# Changing a nanobody against a plasmid stabilization system protein

The starting design is a nanobody that sits against a mostly helical face of its target, a plasmid stabilization system protein from Pseudomonadota. All structures and binding effects here come from computation, not from measurement.

Target sequence: MGIVWTEEAIGDLEEILAYYYAEAGPATAQAVEERIVAEIMALTTFPERIRTSDRVPGARELVVRRLPYVVFVKGVPDGVVVLNVVHTARKFPE

Starting nanobody: QVQLQESGGGLVQPGGSLRLSCTASESGVRLLRAGWYRQISGKERELVARIRRFDGSTDYSDSVKGRFTITRDNTKNTVYLQMNSLKRGDTAVYYCNARIVSSGGLQNIWGQGTQVTVSS

In silico complex, binder last:
């Protein structure tokens, strides 16, 4: 039922924000943050949007709509754990 | 460049309350994770309370749970620590710490510290 963020996932989102802050400004960075977070939070309602990951055994993936990011999650009895948020072009895990 | 401005410390009797605030000095930055550490005389800094921007999650040390509450106002780049039921053992210098983002990237910044003294 709940969503827990690992320190790695939080750091990933911080780096994404830093990128957009520098390249596109605060308003765009905020919009990107809000969409990624909203897509992750919607998993409590629409868990079918995640699928088994071929890249990370035991994990599942959520492709963030209209942004080039994939979220890796792990299911737990009471919800999901967000493992990482990575750019779709990035080799992961590296 | 970016500085954290702390306020709200002082002298209070046991059982009293204080509210600390910590504000980032520039309008072009955002607080990502922020909180307070304290240094009790003769000891190392220890976490008191921390709050994260993305999920609003909080961490508290066991010694303050139920007595202290951390909150944030993202529109003012400010975090607050409400300290209730203060004890003599809470006497310390309280330091704000924040991870911030700006056009210059990510930074971890400490405030200058504010003294909290609980004494009758």
């Amino acid at each position: 039922m709940g969503i827990v963020w690992t320190e790695e996932a939080i750091g990933d989102l911080e780096e994404i924000l830093a990128y957009y802050y520098a390249e596109a400004g605060p308003a765009t960075a905020q919009a990107v943050e809000e969409r990624i977070v909203a897509e992750i939070m919607a998993l409590t309602t629409f868990p079918e949007r995640i699928r088994t990951s071929d890249r990370v055994p035991g994990a599942r993936e959520l492709v963030v709509r209209r942004l080039p990011y994939v979220v890796f999650v792990k299911g737990v009895p009471d919800g999901v754990v967000v493992l990482n948020v990575v750019h779709t072009a990035r080799k992961f895990p590296e | 460049q970016v500085q954290l401005q702390e306020s709200g410390g002082g002298l209070v009797q046991p059982g009293g309350s204080l509210r600390l605030s910590c504000t980032a000095s520039e309008s072009g930055v955002r607080l990502l994770r922020a909180g307070w550490y304290r240094q009790i005389s003769g000891k190392e800094r220890e976490l008191v309370a921390r709050i994260r921007r993305f999920d609003g999650s909080t961490d508290y040390s066991d010694s303050v749970k139920g007595r202290f509450t951390i909150t944030r106002d993202n529109t003012k780049n400010t975090v607050y620590l409400q300290m209730n039921s203060l004890k003599r053992g809470d006497t310390a210098v309280y330091y704000c710490n924040a991870r911030i983002v700006s056009s210059g990237g990510l930074q971890n910044i400490w405030g200058q510290g504010t003294q909290v003294t609980v004494s009758s």

Numbering runs sequentially along each chain, not by an antibody scheme. Residues belong to the nanobody unless marked as the target's.

Arginines from all three binding loops pair with target Glu7, Glu14 and Glu33. Phe54 in CDR2 lies on a largely hydrophobic patch, while CDR1 and CDR3 both meet target Tyr21. Each candidate is built on the best design so far and compared with it.

## Valine 101 to threonine, serine 102 to alanine, leucine 106 to isoleucine

In CDR3, Val101 rests on target Ala18 and Tyr21, Ser102 grazes that tyrosine, and Leu106 covers target Glu14, Glu15 and Ala18.

The prediction is strongly affinity-reducing, with no reliable pose. Added polarity at 101 or altered branching at 106 may spoil a close fit.

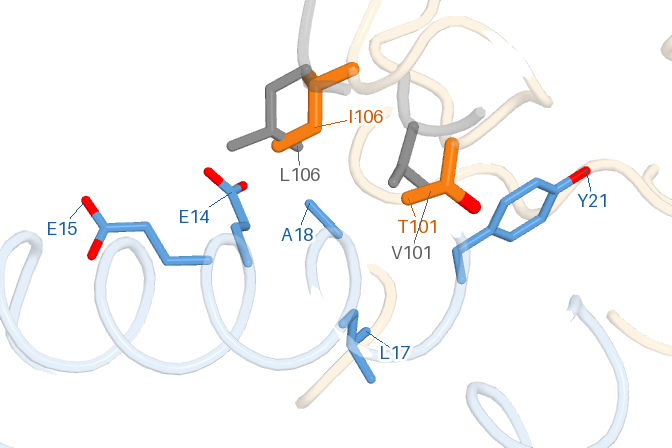
Leucine 106 to isoleucine and valine 101 to threonine near target Ala18 and Tyr21, with old side chains gray, new ones orange and target residues blue. Dashes in these pictures mark polar contacts in a single prediction; the description keeps to bonds found in a majority of the models.

## Leucine 32 to lysine, arginine 53 to lysine, valine 101 to tyrosine

Leu32 in CDR1 leans on target Glu14, Arg53 in CDR2 pairs with target Glu33, and Val101 meets target Ala18 and Tyr21.

The short version: much worse predicted binding. No convincing placement emerges, so crowding by the tyrosine is only one possible cause.

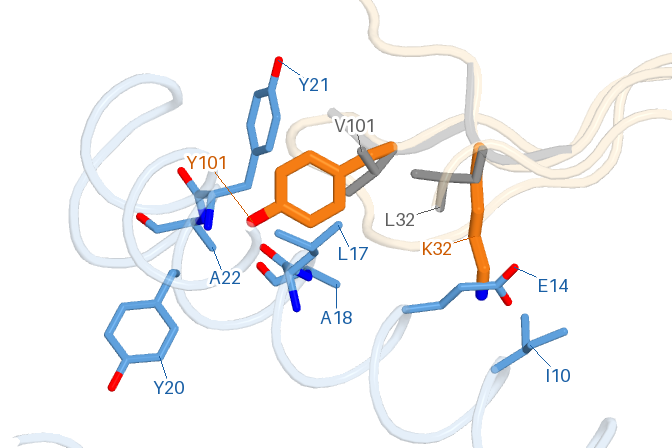
Valine 101 to tyrosine and leucine 32 to lysine, overlaid on the earlier pose near target Glu14 and Tyr21.

## Glycine 28 to leucine, leucine 32 to glutamate, arginine 52 to histidine

Gly28 in CDR1 hydrogen-bonds through its backbone to target Tyr21, Leu32 touches target Glu14, and Arg52 in CDR2 pairs with target Glu7.

For predicted binding, the combination is harmful. The backbone bond survives, but His52 trades the salt bridge for contact with target Ile10. Glu32 sits near target Glu33, where like charges probably repel.

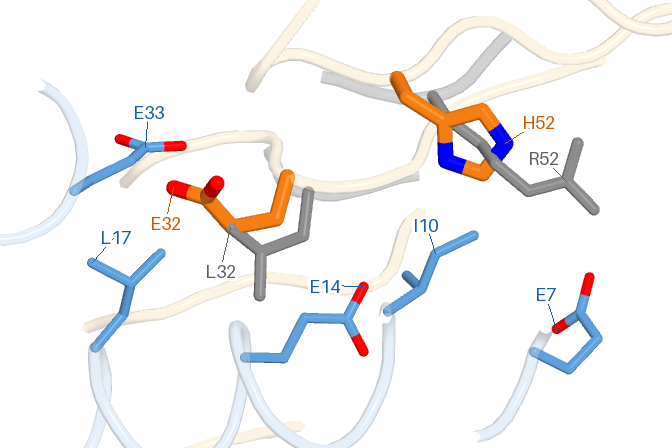
Leucine 32 to glutamate and arginine 52 to histidine near target Glu7, Glu14 and Glu33.

## Valine 101 to tyrosine, serine 102 to leucine, leucine 106 to histidine

Val101 and Leu106 share target Ala18, while Ser102 skims target Tyr21.

This candidate shows a large loss in computed affinity, and its pose is uncertain. Bulkier side chains may hold CDR3 away from the helix, where alanine's small size allows a close approach.

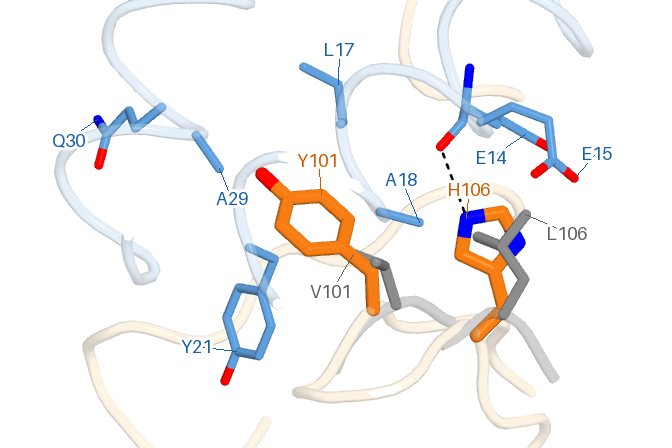
Valine 101 to tyrosine and leucine 106 to histidine near target Glu15, Ala18 and Tyr21.

## Arginine 30 to tyrosine, arginine 53 to glycine, phenylalanine 54 to alanine

Arg30 in CDR1 lies on target Tyr21 and hydrogen-bonds to target Gln30. Arg53 pairs with target Glu33, and Phe54 covers target Ile10, Leu13, Glu14, Leu17 and Glu33.

The mutant is expected to bind far less tightly, and no dependable pose is found. Removing both a salt bridge and a broadly packed ring plausibly leaves CDR2 little to hold.

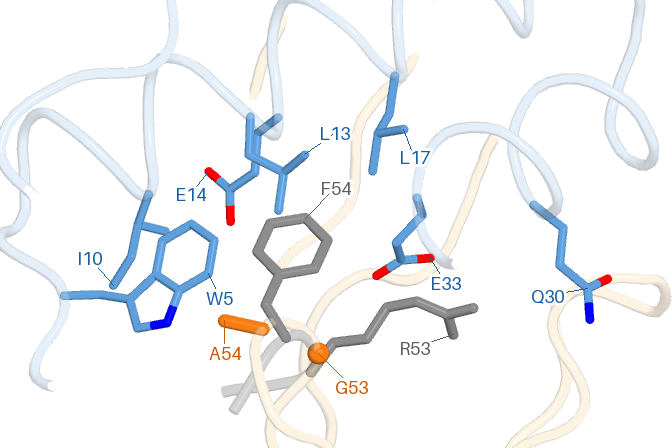
Phenylalanine 54 to alanine and arginine 53 to glycine near target Leu13, Leu17 and Glu33.

## Arginine 52 to alanine, aspartate 55 to glutamate, leucine 106 to phenylalanine

Arg52 pairs with target Glu7, Asp55 in CDR2 rests on target Trp5, and Leu106 spans target Glu14, Glu15 and Ala18.

Modelled engagement is sharply reduced, without a trustworthy pose. A rigid ring may fit poorly at 106, though the changes cannot be separated.

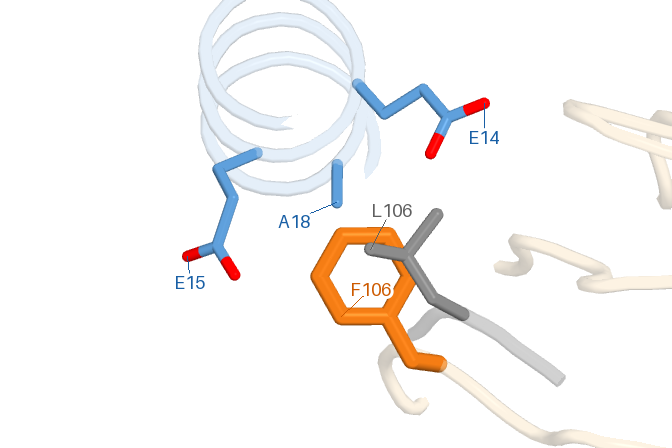
Leucine 106 to phenylalanine near target Glu14, Glu15 and Ala18.

## Arginine 99 to lysine, serine 103 to glycine, asparagine 108 to lysine

In CDR3, Arg99 pairs with target Glu14, Ser103 brushes target Tyr21 and Ala22, and Asn108 makes no lasting contact.

The prediction is affinity-enhancing, making this the best design so far. Lys99 keeps the salt bridge and adds packing against target Glu14, while Phe54 reaches target Val37. Gly103 and Lys108 add no contacts, though extra positive charge may suit this acidic face.

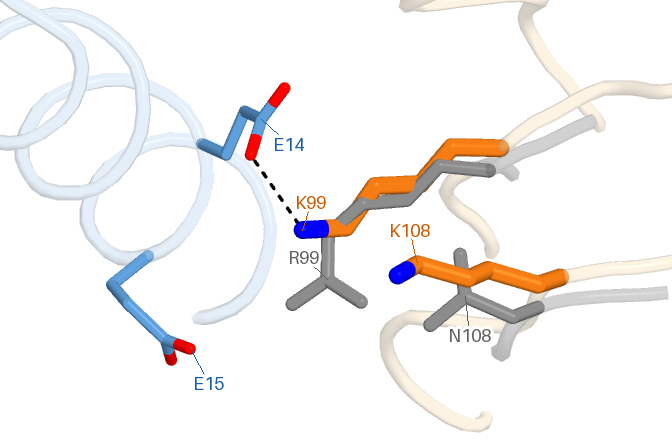
Arginine 99 to lysine and asparagine 108 to lysine, with target Glu14 and Glu15.

## Arginine 30 to leucine, lysine 99 to asparagine, serine 102 to tyrosine

Arg30 rests on target Tyr21, Ser102 grazes it, and Lys99 pairs with target Glu14.

In short, computed binding is worse. Leu30 adds contact with target Leu17 and Gln30, and Tyr102 stays peripheral. Both Asn99 and the unchanged Arg33 now lack salt bridges to target Glu14, which may outweigh the added packing.

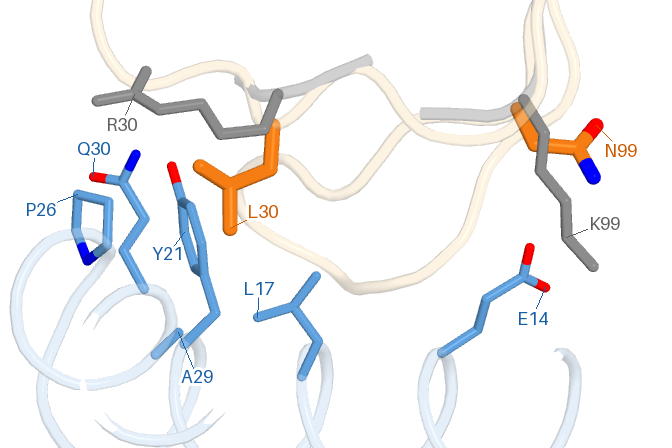
Arginine 30 to leucine and lysine 99 to asparagine near target Glu14, Leu17 and Tyr21.

## Glycine 28 to serine

Gly28 now only brushes target Tyr21.

For predicted binding, the change is inconsequential and is not kept. Ser28 hydrogen-bonds to that tyrosine through its backbone, which glycine can also do, so the side chain seems to add little.

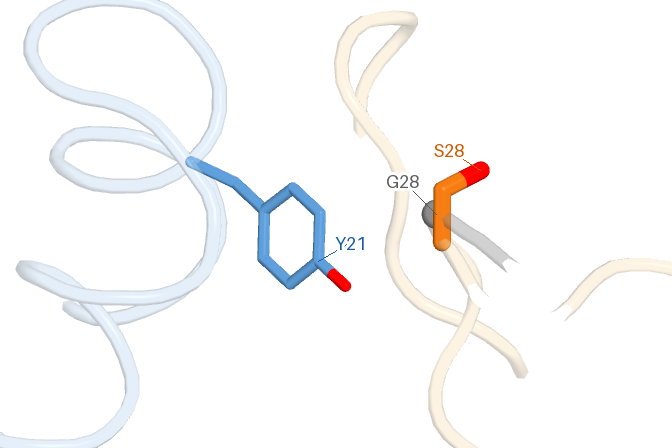
Glycine 28 to serine beside target Tyr21.

## Phenylalanine 54 to leucine, lysine 99 to leucine, glycine 103 to arginine

Phe54 fills the patch stretching from target Trp5 to Val37, Lys99 pairs with target Glu14, and Gly103 skims target Tyr21 and Ala22.

Computed affinity falls steeply, and the placement is unresolved. Losing the aromatic ring and the lysine's charge together may weaken two anchors.

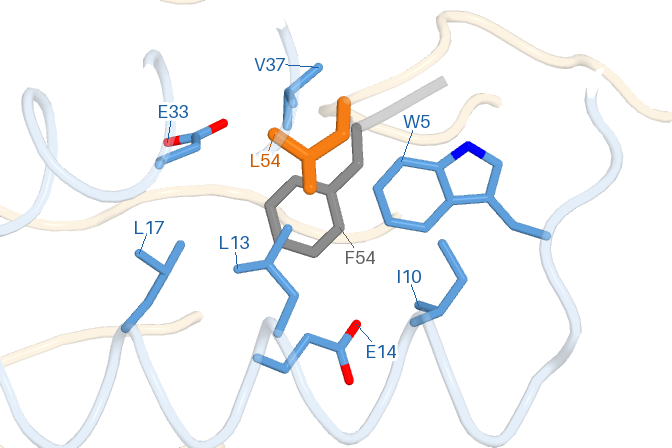
Phenylalanine 54 to leucine, overlaid on the earlier pose near target Ile10, Leu13 and Leu17.

## Arginine 30 to tyrosine, leucine 32 to phenylalanine, arginine 52 to tyrosine

Arg30 touches target Tyr21, Leu32 touches target Glu14, and Arg52 pairs with target Glu7 while resting on target Ile10.

This mutant is predicted to bind less tightly than the best design so far. Yet Tyr30 adds target Ala29 and Gln30, Phe32 adds target Leu17, and Tyr52 swaps the salt bridge for a hydrogen bond. Leu106 slips off target Glu14, but the contacts offer no clear explanation.

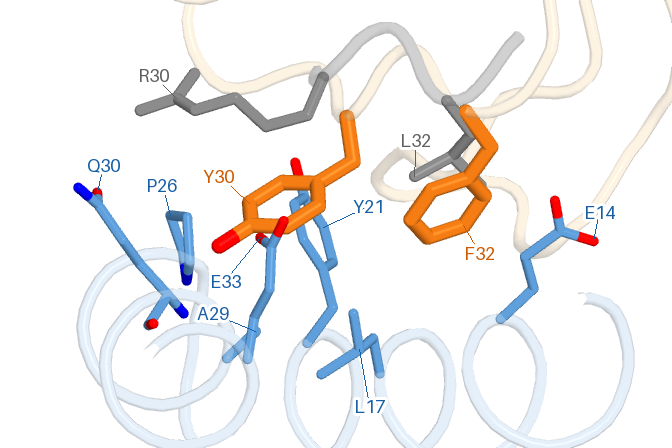
Arginine 30 to tyrosine and leucine 32 to phenylalanine near target Glu14, Leu17, Tyr21 and Gln30.

## Arginine 30 to phenylalanine

Arg30's only steady partner is target Tyr21.

Modelled engagement improves, and the change is carried forward. Phe30 nestles among target Leu17, Tyr21, Pro26, Ala29 and Gln30, a largely nonpolar pocket that probably suits a ring better than a charge. The earlier leucine and tyrosine reached less of it and came with other changes.

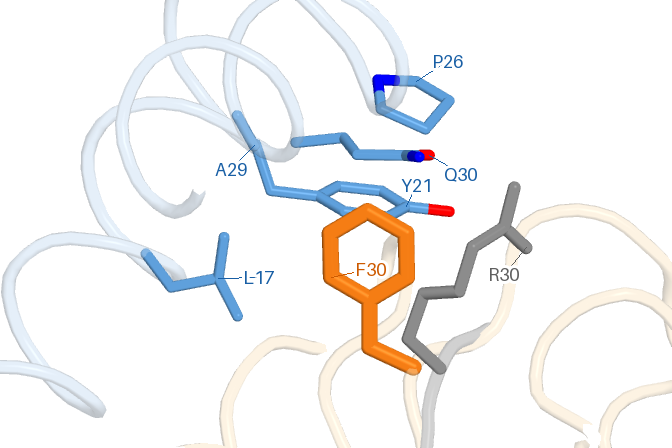
Arginine 30 to phenylalanine among target Leu17, Tyr21, Pro26, Ala29 and Gln30.

## Arginine 33 to threonine

Arg33 in CDR1 forms salt bridges with target Glu7 and Glu14.

The prediction is affinity-neutral, so arginine stays. Thr33 only grazes target Ile10 and Glu14, while Phe54 regains contact with target Trp5. The two salt bridges appear replaceable, at least in this setting.

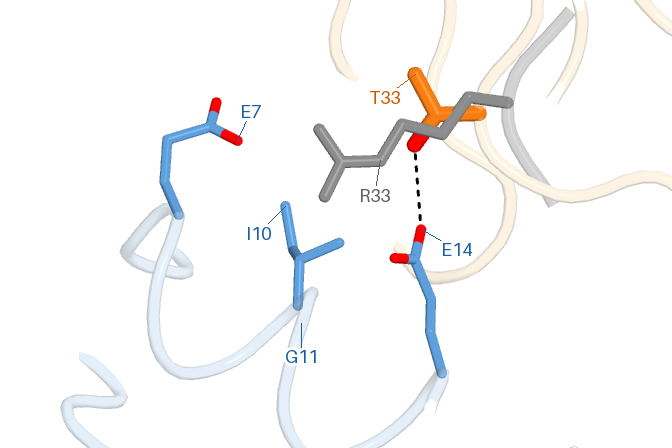
Arginine 33 to threonine near target Glu7, Ile10 and Glu14.

## Arginine 52 to histidine, phenylalanine 54 to valine, aspartate 55 to asparagine

Arg52 meets target Glu7 and Ile10, Phe54 covers the hydrophobic patch, and Asp55 touches target Trp5.

The upshot is that binding is predicted to be weaker. Asn55 keeps its contact, but His52 loses the salt bridge. Val54 touches target Trp5, Ile10 and Leu13 while missing Glu14, Leu17 and Glu33, suggesting it is too small.

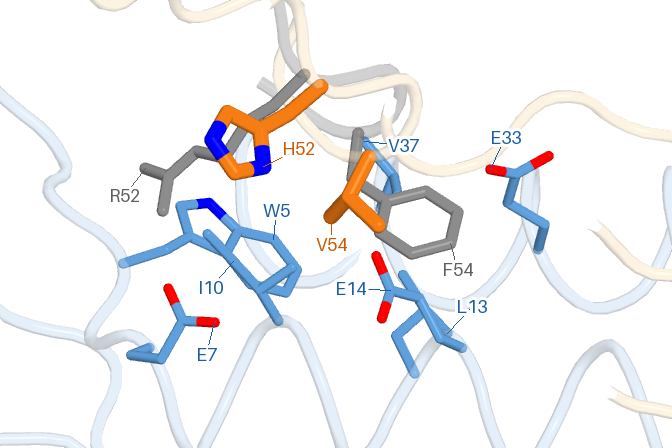
Phenylalanine 54 to valine and arginine 52 to histidine near target Glu7, Ile10 and Leu13.

## Arginine 33 to serine

Arg33 again starts out paired with target Glu7 and Glu14.

The change is predicted to harm binding. Ser33 loses both salt bridges, and Leu106 leaves target Ala18. Threonine's extra methyl group may compensate where serine cannot, though the evidence is thin.

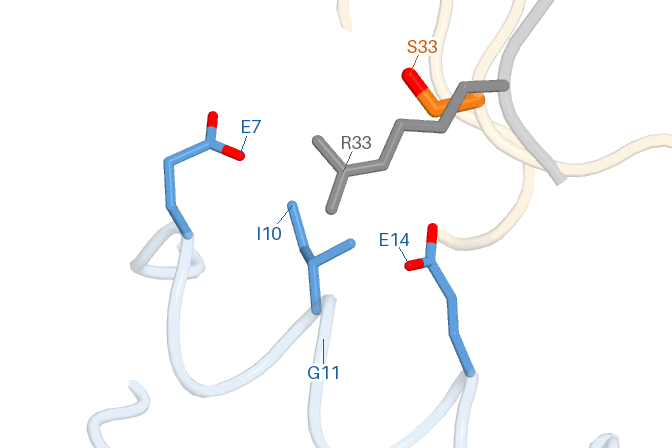
Arginine 33 to serine near target Glu7 and Glu14.

## Arginine 33 to tyrosine

The starting point is the same arginine, bridging target Glu7 and Glu14.

The result is a loss in computed affinity. Tyr33 finds no stable contact, so its bulk apparently offers nothing in return for the lost charge.

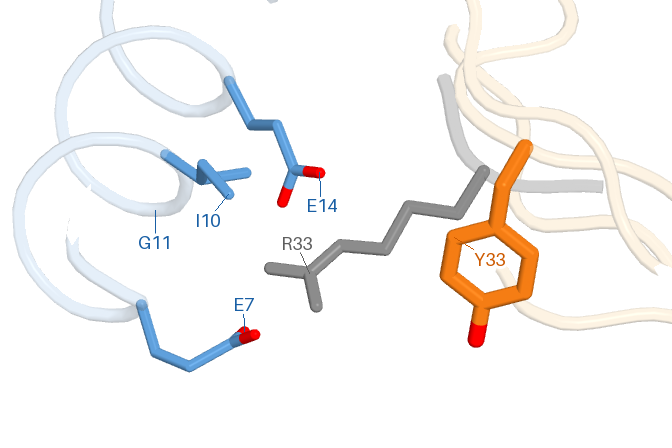
Arginine 33 to tyrosine near target Glu7, Ile10 and Glu14.

## Glycine 28 to valine, phenylalanine 30 to tryptophan, arginine 33 to asparagine

Gly28's backbone bonds to target Tyr21, Phe30 fills its pocket, and Arg33 pairs with target Glu7 and Glu14.

This candidate is expected to bind much less tightly. Val28 keeps the backbone bond, but Asn33 manages only a hydrogen bond to target Glu14. Trp30 loses target Leu17 and Tyr21, perhaps because it is too large to seat properly.

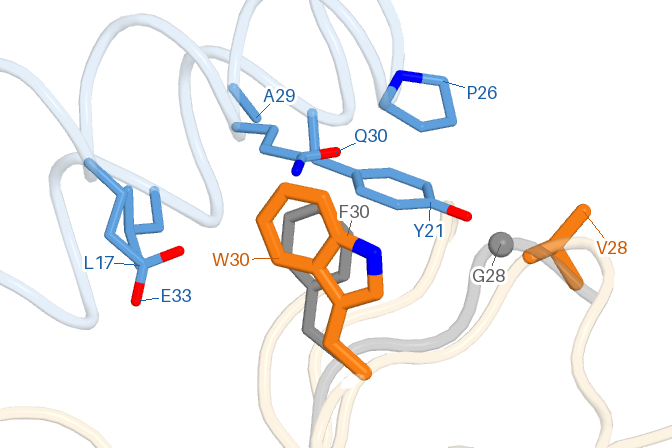
Phenylalanine 30 to tryptophan and glycine 28 to valine near target Leu17, Tyr21 and Pro26.

## Arginine 52 to glycine, serine 57 to asparagine, glycine 103 to arginine

Arg52 meets target Glu7 and Ile10, Ser57 in CDR2 has no steady partner, and Gly103 brushes target Tyr21.

Predicted engagement improves, and all three changes are kept. None of the new residues makes firm contact, and Arg33 loses its bridge to target Glu14. However, Phe54 gains target Trp5, Val101 gains target Leu17, and Leu106 regains target Glu14. The loops may settle more snugly, though no single change can be credited.

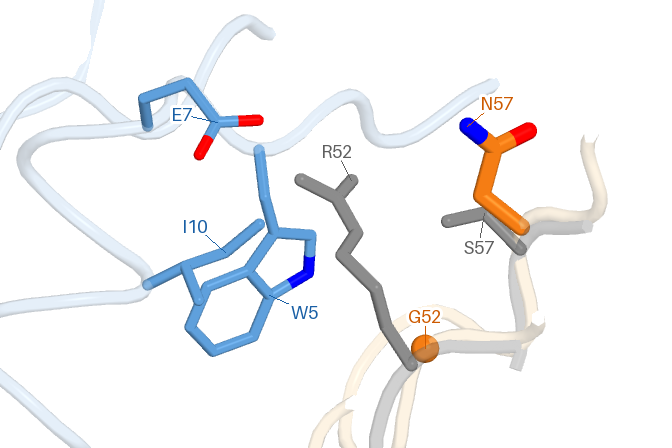
Arginine 52 to glycine and serine 57 to asparagine, with target Trp5, Glu7 and Ile10.

## What this target wants from a binder

That last candidate is the overall best, with a confidently modelled interface and far better predicted binding than the start. It carries Phe30, Gly52, Asn57, Lys99, Arg103 and Lys108.

Final nanobody: QVQLQESGGGLVQPGGSLRLSCTASESGVFLLRAGWYRQISGKERELVARIGRFDGNTDYSDSVKGRFTITRDNTKNTVYLQMNSLKRGDTAVYYCNAKIVSRGGLQKIWGQGTQVTVSS

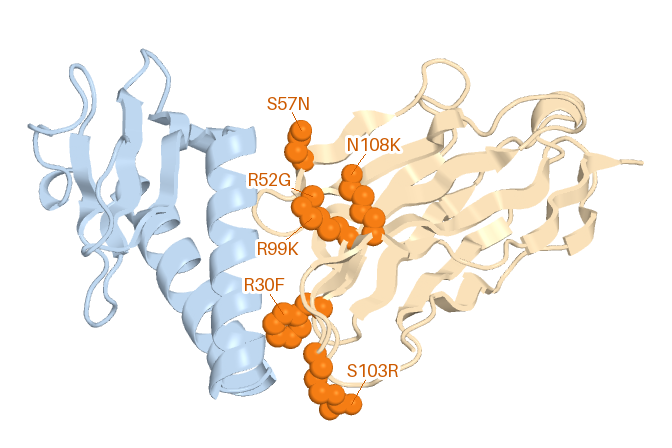
The final complex, with the target pale blue, the nanobody pale orange and side chains that differ from the start as orange spheres.

The predictions favor phenylalanine at 30, in the pocket beside target Tyr21, and at 54, across the patch around target Ile10, Leu13 and Leu17. Only the first was tested alone. They also favor keeping the aliphatic Val101 and Leu106 over target Ala18, since every candidate altering either fares much worse.

Positive charges complete the modelled interface: Lys99 pairs with target Glu14, Arg53 with target Glu33, and Arg33 with target Glu7. Not every salt bridge is needed, as position 33 tolerates threonine and the best design drops Arg52.

The predictions argue against serine or tyrosine at 33. Less directly, because these came in combinations, they discourage an acid at 32, tryptophan at 30, a smaller residue at 54, a neutral one at 99 and rings at 101 or 106.